Designing a nanobody against a VapC family toxin

The target is a VapC family toxin from a type II toxin-antitoxin system of Synechocystis. The binding site spans several helices and their adjoining loops, mixing leucines and aromatic residues with polar and charged side chains. The binder is a 124-residue nanobody, whose variable loops are called CDR1, CDR2 and CDR3. All structures and outcomes here are computed predictions, and none has been tested by experiment.

The target sequence is: MKLLFDTHIILWYLEGNTNLNRNLIPVIKNPQNKLHASMASLWEVSIKVGLGKLLLDRPFCELKENLKENDFKIIDITFSDTLCNESLPLHHRDPFDRILISQAISRSMTLVSQDSKFKQYPVKILEL

The starting nanobody is: QVQLVESGGGLVQAGGSLKVSCAASGRGFSTYIIAWFRQAPGKEREFVSGIRGSGRTRYADSVKGRFTISRDNTKNTVSLQMDSLKPEDTAVYYCAAYPGFLKFRTTPESFYYWGQGTQVTVSS

The predicted pose of the binder on its target:
């Protein structure tokens, strides 16, 4: 499966946080799954670190290589993604969540999230 | 996918020394936290020692000053030198790993990759 991970799932995985659904671990380990992280998630993390709302034990500049070493492909935001965003229903206001949903739709990816608000959108969500 | 293999377990007399090693294969090893856990018969797994990719270490209070963890990222190995061994150190020793980018965890539930374990027996 082509999987796109939301920002919280990425952070929980990288920190060993027990809020992460443990059933995701076999999915992440399965080499048949293609793991993706959005540059929008990296941007969201950079904002939280800069505001002091997120403390990292490693420098932020190491995050890209750390994700790559965990088999995540980092994807950019394309114009097609933004076209998808323009037509999304207005169920909530978080621009980072909205662009993640748009990327999952426009690129035929399954979104990985534990946030029930994503169920309101025409996006495939990984069922565990 | 990271795979972990322990070696170096065995039988040793109290007061003796033993070195256990953890060899890893796969991507991402150099940035993971690698830790040793142990499980004595009838007990739960407990944290022994852990090491970051940077070389920073943690130790359980029960082993501090007696055990030394070290890491060789060029050989993808983590070693635990165990000195002044006591009968209560008898356990199966497991190597475990997780990405550890944000925090240094010491609970088994935070670790995603596990070896099969190596037996360490300390006789009186």
């Amino acid at each position: 499966m082509k999987l796109l991970f939301d920002t919280h799932i990425i952070l929980w995985y990288l920190e060993g946080n027990t809020n992460l659904n443990r059933n995701l671990i076999p999915v992440i380990k399965n080499p048949q799954n293609k793991l993706h992280a959005s540059m929008a998630s990296l941007w969201e993390v950079s904002i939280k670190v800069g505001l002091g709302k997120l403390l990292l034990d490693r420098p932020f500049c190491e995050l890209k290589e750390n994700l790559k070493e965990n088999d995540f492909k980092i994807i950019d935001i394309t114009f097609s993604d933004t076209l998808c965003n323009e037509s999304l229903p207005l169920h909530h206001r978080d621009p980072f969540d909205r662009i993640l949903i748009s990327q999952a739709i426009s690129r035929s990816m399954t979104l990985v999230s534990q946030d029930s608000k994503f169920k309101q959108y025409p996006v495939k969500i990984l069922e565990l | 996918q990271v795979q972990l293999v322990e070696s170096g377990g065995g039988l040793v007399q109290a007061g003796g020394s033993l070195k256990v090693s953890c060899a890893a294969s796969g991507r991402g090893f150099s940035t993971y936290i690698i830790a040793w856990f142990r499980q004595a018969p009838g007990k739960e797994r407990e944290f022994v020692s852990g090491i970051r990719g940077s070389g920073r270490t943690r130790y359980a209070d029960s082993v501090k000053g007696r055990f030394t963890i070290s890491r060789d990222n060029t050989k993808n190995t983590v070693s635990l030198q165990m000195d002044s061994l006591k009968p209560e150190d008898t356990a199966v020793y497991y190597c475990a790993a997780y990405p550890g980018f944000l925090k240094f965890r010491t609970t088994p539930e935070s670790f995603y990759y596990w070896g099969q374990g190596t037996q360490v027996t300390v006789s009186s």

Residues are numbered sequentially along each chain, without an antibody numbering scheme. Every substitution is in the binder, and each mutant is built from and compared with the working design, the best one so far.

Could Pro99→Val + Tyr112→Thr boost predicted affinity? No, it likely cuts it sharply. In CDR3, Pro99 rests against target Tyr13, Leu14 and Asn70, while Tyr112 hydrogen-bonds to the backbone of target Tyr13 and lies against Arg22 and Ile25. The mutant has no reliable placement on the target. Losing proline's rigidity or tyrosine's broad ring could be responsible.

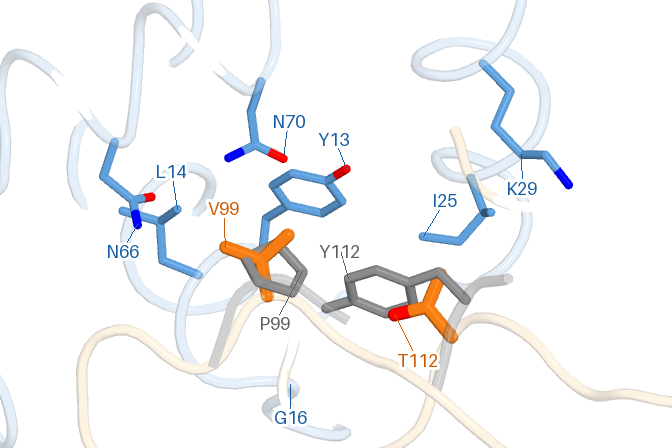
Pro99→Val + Tyr112→Thr is shown near target Tyr13, Leu14 and Ile25, with old side chains gray, new ones orange and target residues blue. These views use one predicted model apiece and draw its polar contacts as dashes; the text counts only contacts that most of the models share.

Is the nanobody a worse binder after Tyr32→Trp + Gly100→Ile? No, it is predicted to bind better, and this becomes the working design. In CDR1, Trp32 keeps tyrosine's hydrogen bond to target Asn70. In CDR3, Ile100 gives up glycine's backbone bond to target Leu14 and only grazes the surface. Nearby, binder Phe101 gains packing against that leucine, and binder Thr31 shifts its hydrogen bond from target Glu69 to Asn70. The benefit may come from neighbors settling, but neither substitution can be credited alone.

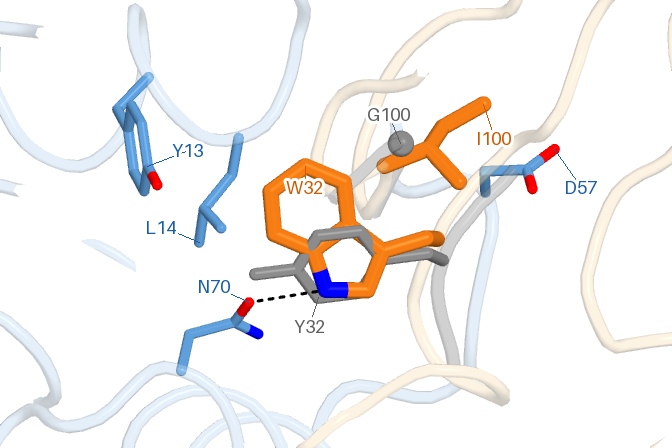
Tyr32→Trp + Gly100→Ile is shown with target Leu14, Asp57 and Asn70.

Is predicted binding lower or higher after Ser30→Thr + Tyr98→Trp? Much lower. Ser30 in CDR1 hardly meets the target, whereas Tyr98 in CDR3 lies against target Glu15 and Gly16. No dependable complex emerges. Tryptophan may be too bulky there, although Thr30 could also contribute.

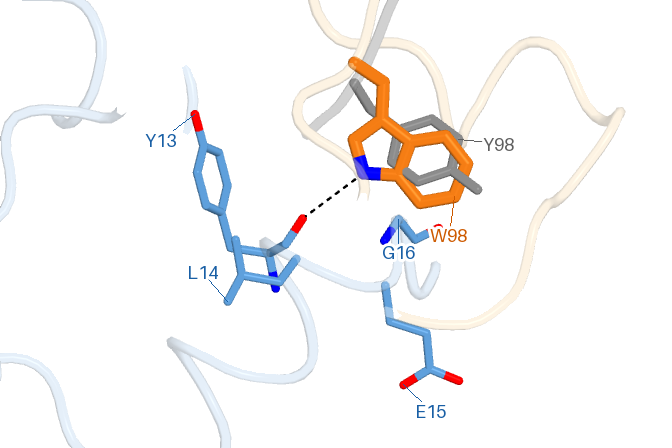
Tyr98→Trp is shown beside target Glu15 and Gly16.

Does the Arg27→Lys + Arg52→Asn + Ser110→Asn mutant hold the target more tightly? By prediction, yes, and it becomes the working design. Lys27 in CDR1 loses arginine's bonds to target Lys68 and Asp71. Asn52 in CDR2 replaces a salt bridge to target Asp57 with a hydrogen bond, and Asn110 in CDR3 preserves serine's bond to the backbone of target Gly16. Binder Lys103 also gains a salt bridge to target Glu15. A neutral residue at 52 may suit a spot where the target's acidic Asp57 adjoins its basic Arg58, though the three effects cannot be separated.

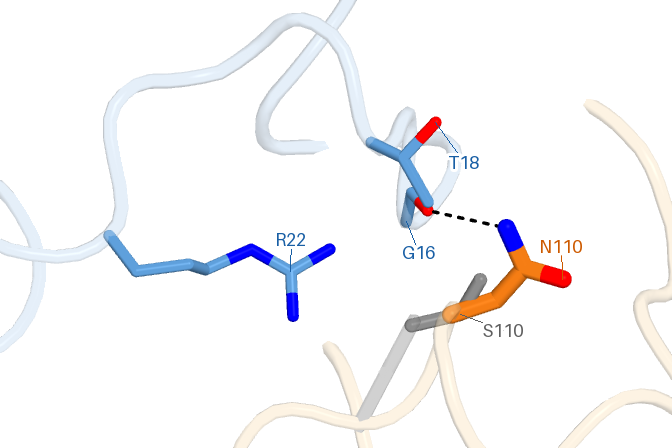
Ser110→Asn is shown with target Gly16, Thr18 and Arg22.

Does predicted binding rise after Tyr113→Trp? Yes, it rises greatly, and the substitution is carried forward. Both rings at this CDR3 position lie against target Ile25 and Lys29. The mutant loses tyrosine's hydrogen bond to target Tyr13, as well as the one between binder Trp32 and target Asn70. The larger ring probably covers the isoleucine and the lysine's hydrocarbon stem better, which may outweigh those bonds.

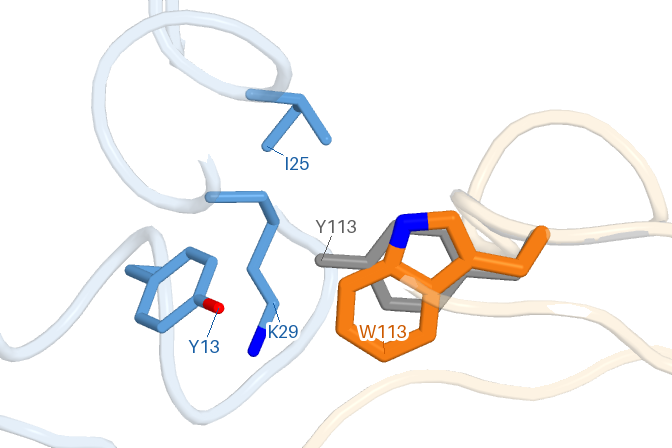
Tyr113→Trp is shown with target Tyr13, Ile25 and Lys29.

What does Thr31→Ser + Tyr98→His + Phe111→Tyr do to predicted binding? It becomes far weaker, with no trustworthy bound position. Thr31 in CDR1 touches target Asn66 and Glu69 and hydrogen-bonds to Asn70; serine keeps the hydroxyl but lacks the methyl group. His98 offers target Glu15 and Gly16 a smaller, more polar ring, while Phe111 in CDR3 has little contact to lose. Reduced packing is a plausible cause.

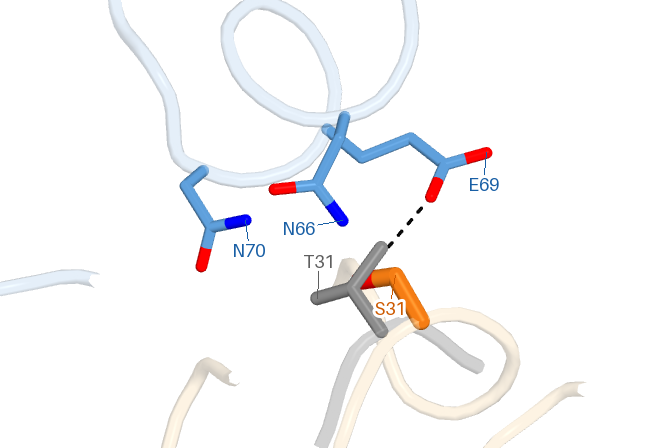
Thr31→Ser is shown with target Asn66, Glu69 and Asn70.

Could Tyr98→Pro + Tyr112→Leu strengthen predicted binding? No, it weakens it severely, leaving the complex uncertain. Proline removes the ring lying against target Glu15 and Gly16 and constrains the CDR3 backbone. Leucine cannot reproduce the side-chain hydrogen bonding of Tyr112, which now reaches the backbone of target Trp12 and Tyr13. Either loss might unseat the loop.

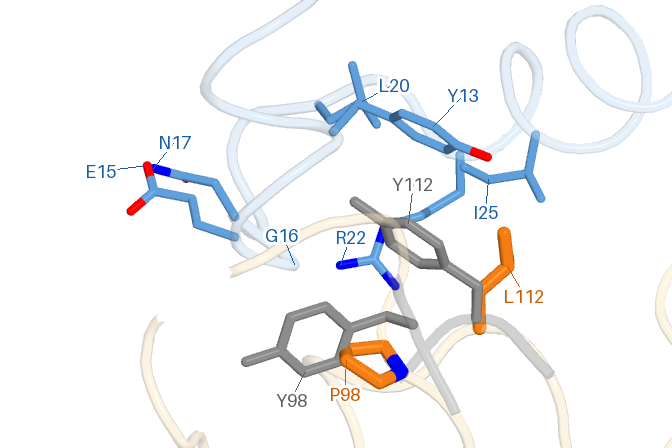
Tyr98→Pro + Tyr112→Leu is laid onto the earlier design's pose near target Tyr13, Glu15, Gly16 and Ile25.

Does Phe111→Trp make a worse binder than the working design? Yes, it is predicted to bind far worse. Old and new rings alike only brush target Arg22, so the contacts do not explain the drop. Perhaps this residue supports the shape of CDR3.

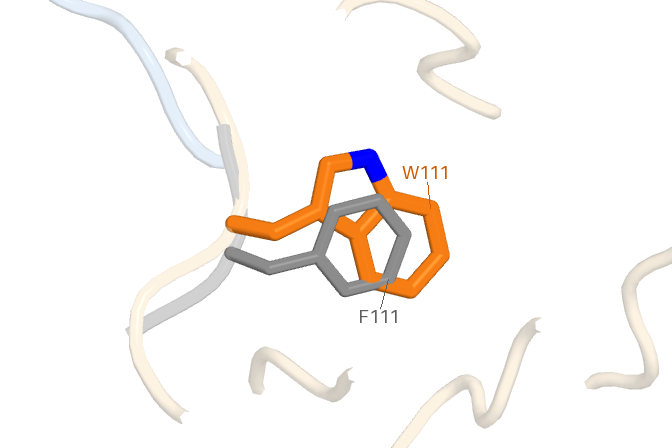
Phe111→Trp is shown with no target residue close enough to draw.

Is binding expected to be lower or higher after Leu102→Trp + Phe104→Arg? Far lower, and the docking becomes unreliable. Leu102 in CDR3 nestles among target Leu11, Leu14, Leu54 and Leu56, with backbone bonds to Leu14 and Asp57. Tryptophan may overfill this hydrophobic patch. Phe104 scarcely reaches the target, but a charge there could disturb the loop.

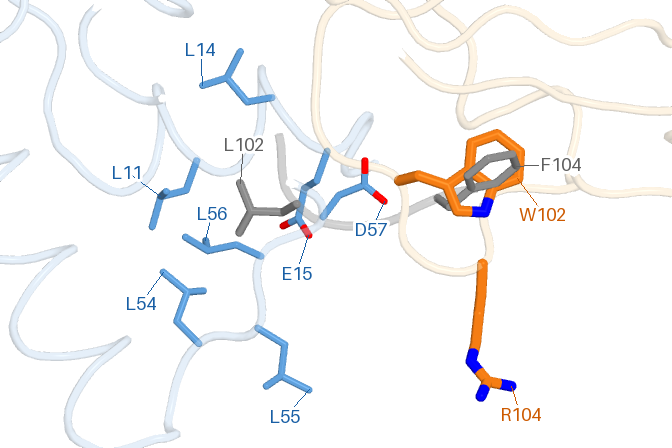
Leu102→Trp + Phe104→Arg is laid onto the earlier design's pose among target Leu11, Leu14, Leu54, Leu56 and Asp57.

Does the Gly28→Arg + Pro99→Thr + Phe111→Lys mutant grip more tightly? Seemingly not; its predicted grip loosens drastically, and no convincing pose remains. Gly28 in CDR1 and Phe111 lie at the margins, while Pro99 sits against target Tyr13 and Leu14. Replacing a glycine, a proline and an aromatic ring together may alter loop shape as well as packing.

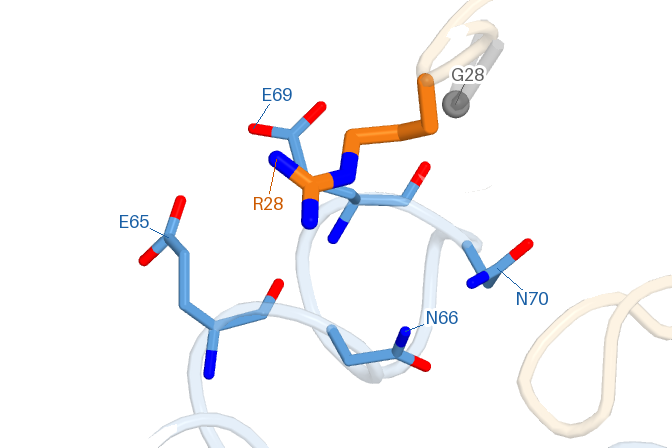
Gly28→Arg is laid onto the earlier design's pose near target Asn66, Glu69 and Asn70.

Does modelled binding rise after Trp32→His? No, it falls. Both residues make only glancing contact with target Asn70, and binder Phe111 even gains a backbone bond to target Arg22. The contacts leave the decline unexplained, though the larger ring may help brace the binder's loops.

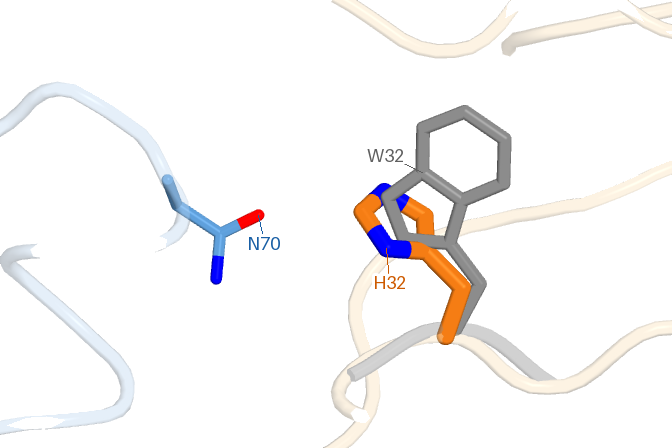
Trp32→His is shown beside target Asn70.

What consequence does Gly28→Pro + Asn52→Arg + Trp113→Tyr have? Predicted binding becomes much weaker. Pro28 gains contact with target Glu69. Arg52 restores the salt bridge to target Asp57 but brings its positive charge close to Arg58, and binder Ser54 loses its hydrogen bond to that arginine. Tyr113 still meets target Ile25 and Lys29, but undoes a substitution that helped on its own. The smaller ring and the charge repulsion probably both cost something.

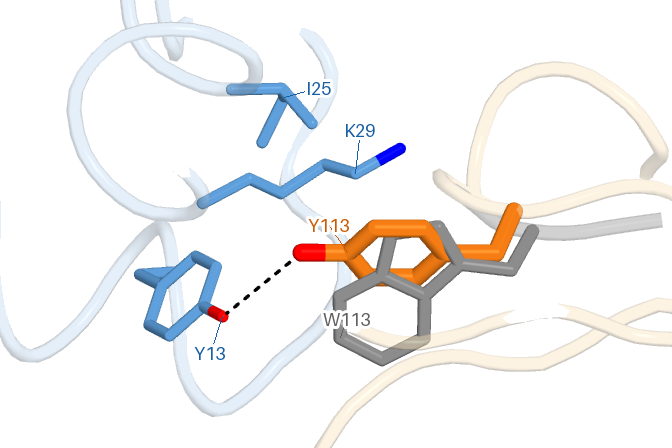
Trp113→Tyr is shown with target Tyr13, Ile25 and Lys29.

Could Ser54→Thr + Arg56→His + Arg105→Trp improve predicted affinity? No, it drops steeply, with no credible docking. In CDR2, Ser54 hydrogen-bonds to target Arg58 and Arg56 forms a salt bridge with target Asp57. Arg105 in CDR3 pairs with target Glu15. Mostly neutral histidine and uncharged tryptophan are unlikely to satisfy those acidic partners.

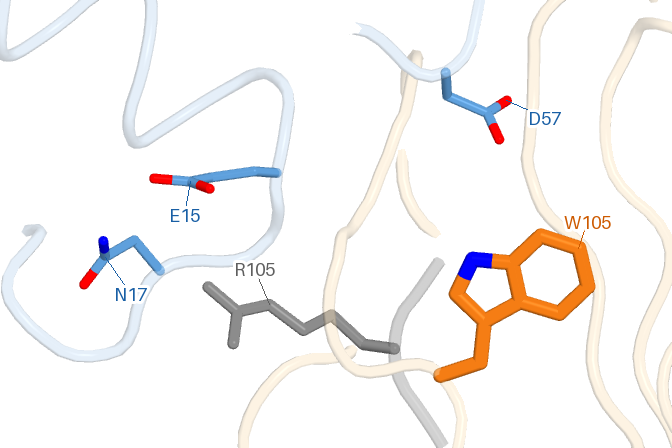
Arg105→Trp is laid onto the earlier design's pose near target Glu15, Asn17 and Asp57.

Is the nanobody a poorer binder after Phe101→Leu? Yes, far poorer by prediction. Phe101 in CDR3 fits among target Leu14, Leu56, Arg58, Glu62, Leu63 and Asn66, and its backbone bonds to Leu14, Asp57 and Arg58. With leucine, the binder cannot be placed with any certainty. Hydrophobicity alone seems insufficient, and the pocket probably needs the ring's size and shape.

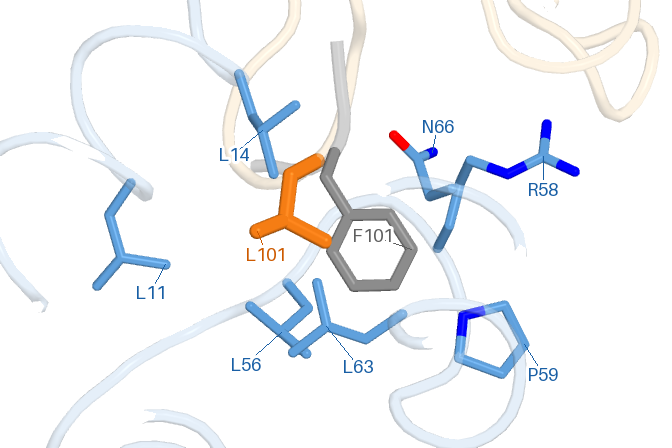
Phe101→Leu is shown among target Leu14, Leu56, Arg58, Leu63 and Asn66.

Is computed binding lower or higher after Phe101→Asp + Leu102→Ile? Much lower, without a well-defined complex. Aspartate removes the ring and would put a negative charge among target leucines and near Glu62. Isoleucine branches closer to the backbone than Leu102 and might strain its bonds to target Leu14 and Asp57, but losing Phe101 could be enough.

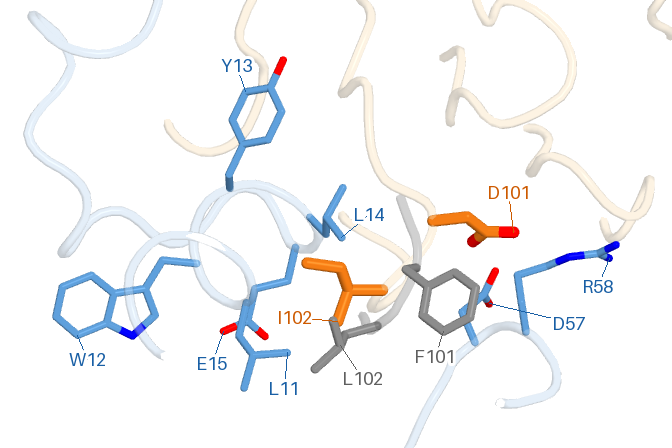
Phe101→Asp + Leu102→Ile is laid onto the earlier design's pose near target Leu11, Leu14, Asp57 and Arg58.

Does the Phe111→Trp + Tyr112→Ile mutant hold on more firmly? Apparently not; its predicted hold is far looser and its position unresolved. Ile112 lacks the ring that lies against target Tyr13, Gly16, Arg22 and Ile25, along with its hydroxyl. Since Trp111 is already damaging alone, isoleucine's share is unclear.

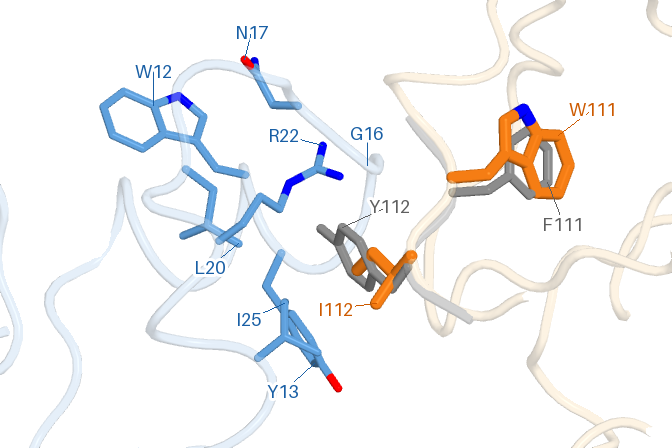
Phe111→Trp + Tyr112→Ile is laid onto the earlier design's pose near target Trp12, Tyr13, Arg22 and Ile25.

Does predicted binding rise after Gly53→Arg + Phe101→Val? No, it falls sharply, and no reliable arrangement is found. Gly53 in CDR2 skims target Arg58, so arginine could bring like charges together. Valine would fill even less of the Phe101 pocket than leucine, again suggesting a need for the ring.

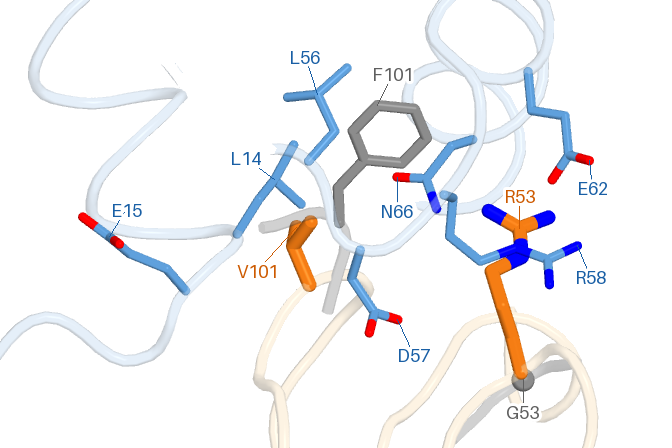
Gly53→Arg + Phe101→Val is laid onto the earlier design's pose near target Leu14, Leu56 and Arg58.

How does Arg105→Phe + Glu109→Ile + Tyr112→Trp affect predicted binding? It becomes far weaker, with the bound position in doubt. Phe105 cannot form a salt bridge with target Glu15. Glu109, also in CDR3, bonds to target Arg22 through its backbone, so its side chain's role is less clear. Trp112 stays aromatic but is bulkier and lacks tyrosine's hydroxyl, so it may fit poorly beside target Tyr13.

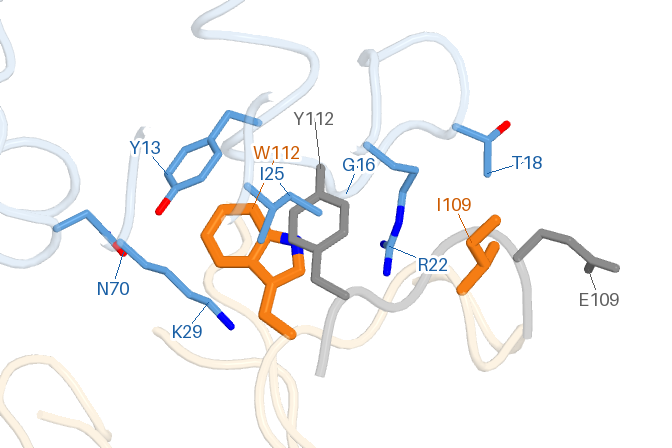
Glu109→Ile + Tyr112→Trp is shown near target Tyr13, Gly16, Arg22 and Ile25.

The best design overall carries Arg27→Lys + Tyr32→Trp + Arg52→Asn + Gly100→Ile + Ser110→Asn + Tyr113→Trp. It is predicted to bind far better than the start, with a confidently modelled interface in which binder Lys27 now forms a salt bridge with target Asp71.

Its sequence is: QVQLVESGGGLVQAGGSLKVSCAASGKGFSTWIIAWFRQAPGKEREFVSGINGSGRTRYADSVKGRFTISRDNTKNTVSLQMDSLKPEDTAVYYCAAYPIFLKFRTTPENFYWWGQGTQVTVSS

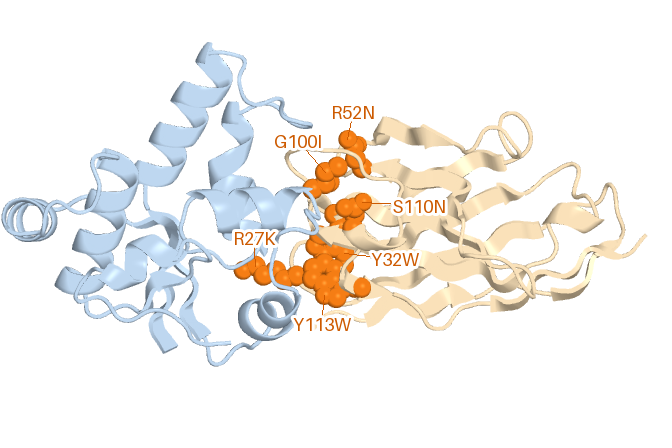
The final complex is shown with the target pale blue, the binder pale orange and side chains that differ from the start as orange spheres.

The predictions favor an interface carried by CDR3. Single substitutions give the clearest support: phenylalanine at binder position 101 for the pocket lined by target Leu14, Leu56 and Leu63, and tryptophan at 113 over target Ile25 and Lys29. They also favor Phe111 over tryptophan and Trp32 over histidine, despite little direct contact. Combined substitutions suggest, less firmly, keeping binder Leu102 in the target's leucine patch, and Tyr98, Pro99 and Tyr112 along the target stretch from Trp12 to Gly16.

Around that core, the predictions favor positive charge facing target Glu15 and Asp57, supplied by binder Arg105, Lys103 and Arg56, with neutral hydrogen-bonding residues such as Asn52 and Ser54 near target Arg58. They argue against shrinking the ring at 101, dropping those salt bridges, crowding target Arg58 with positive charge, or assuming that a residue with little contact is free to change.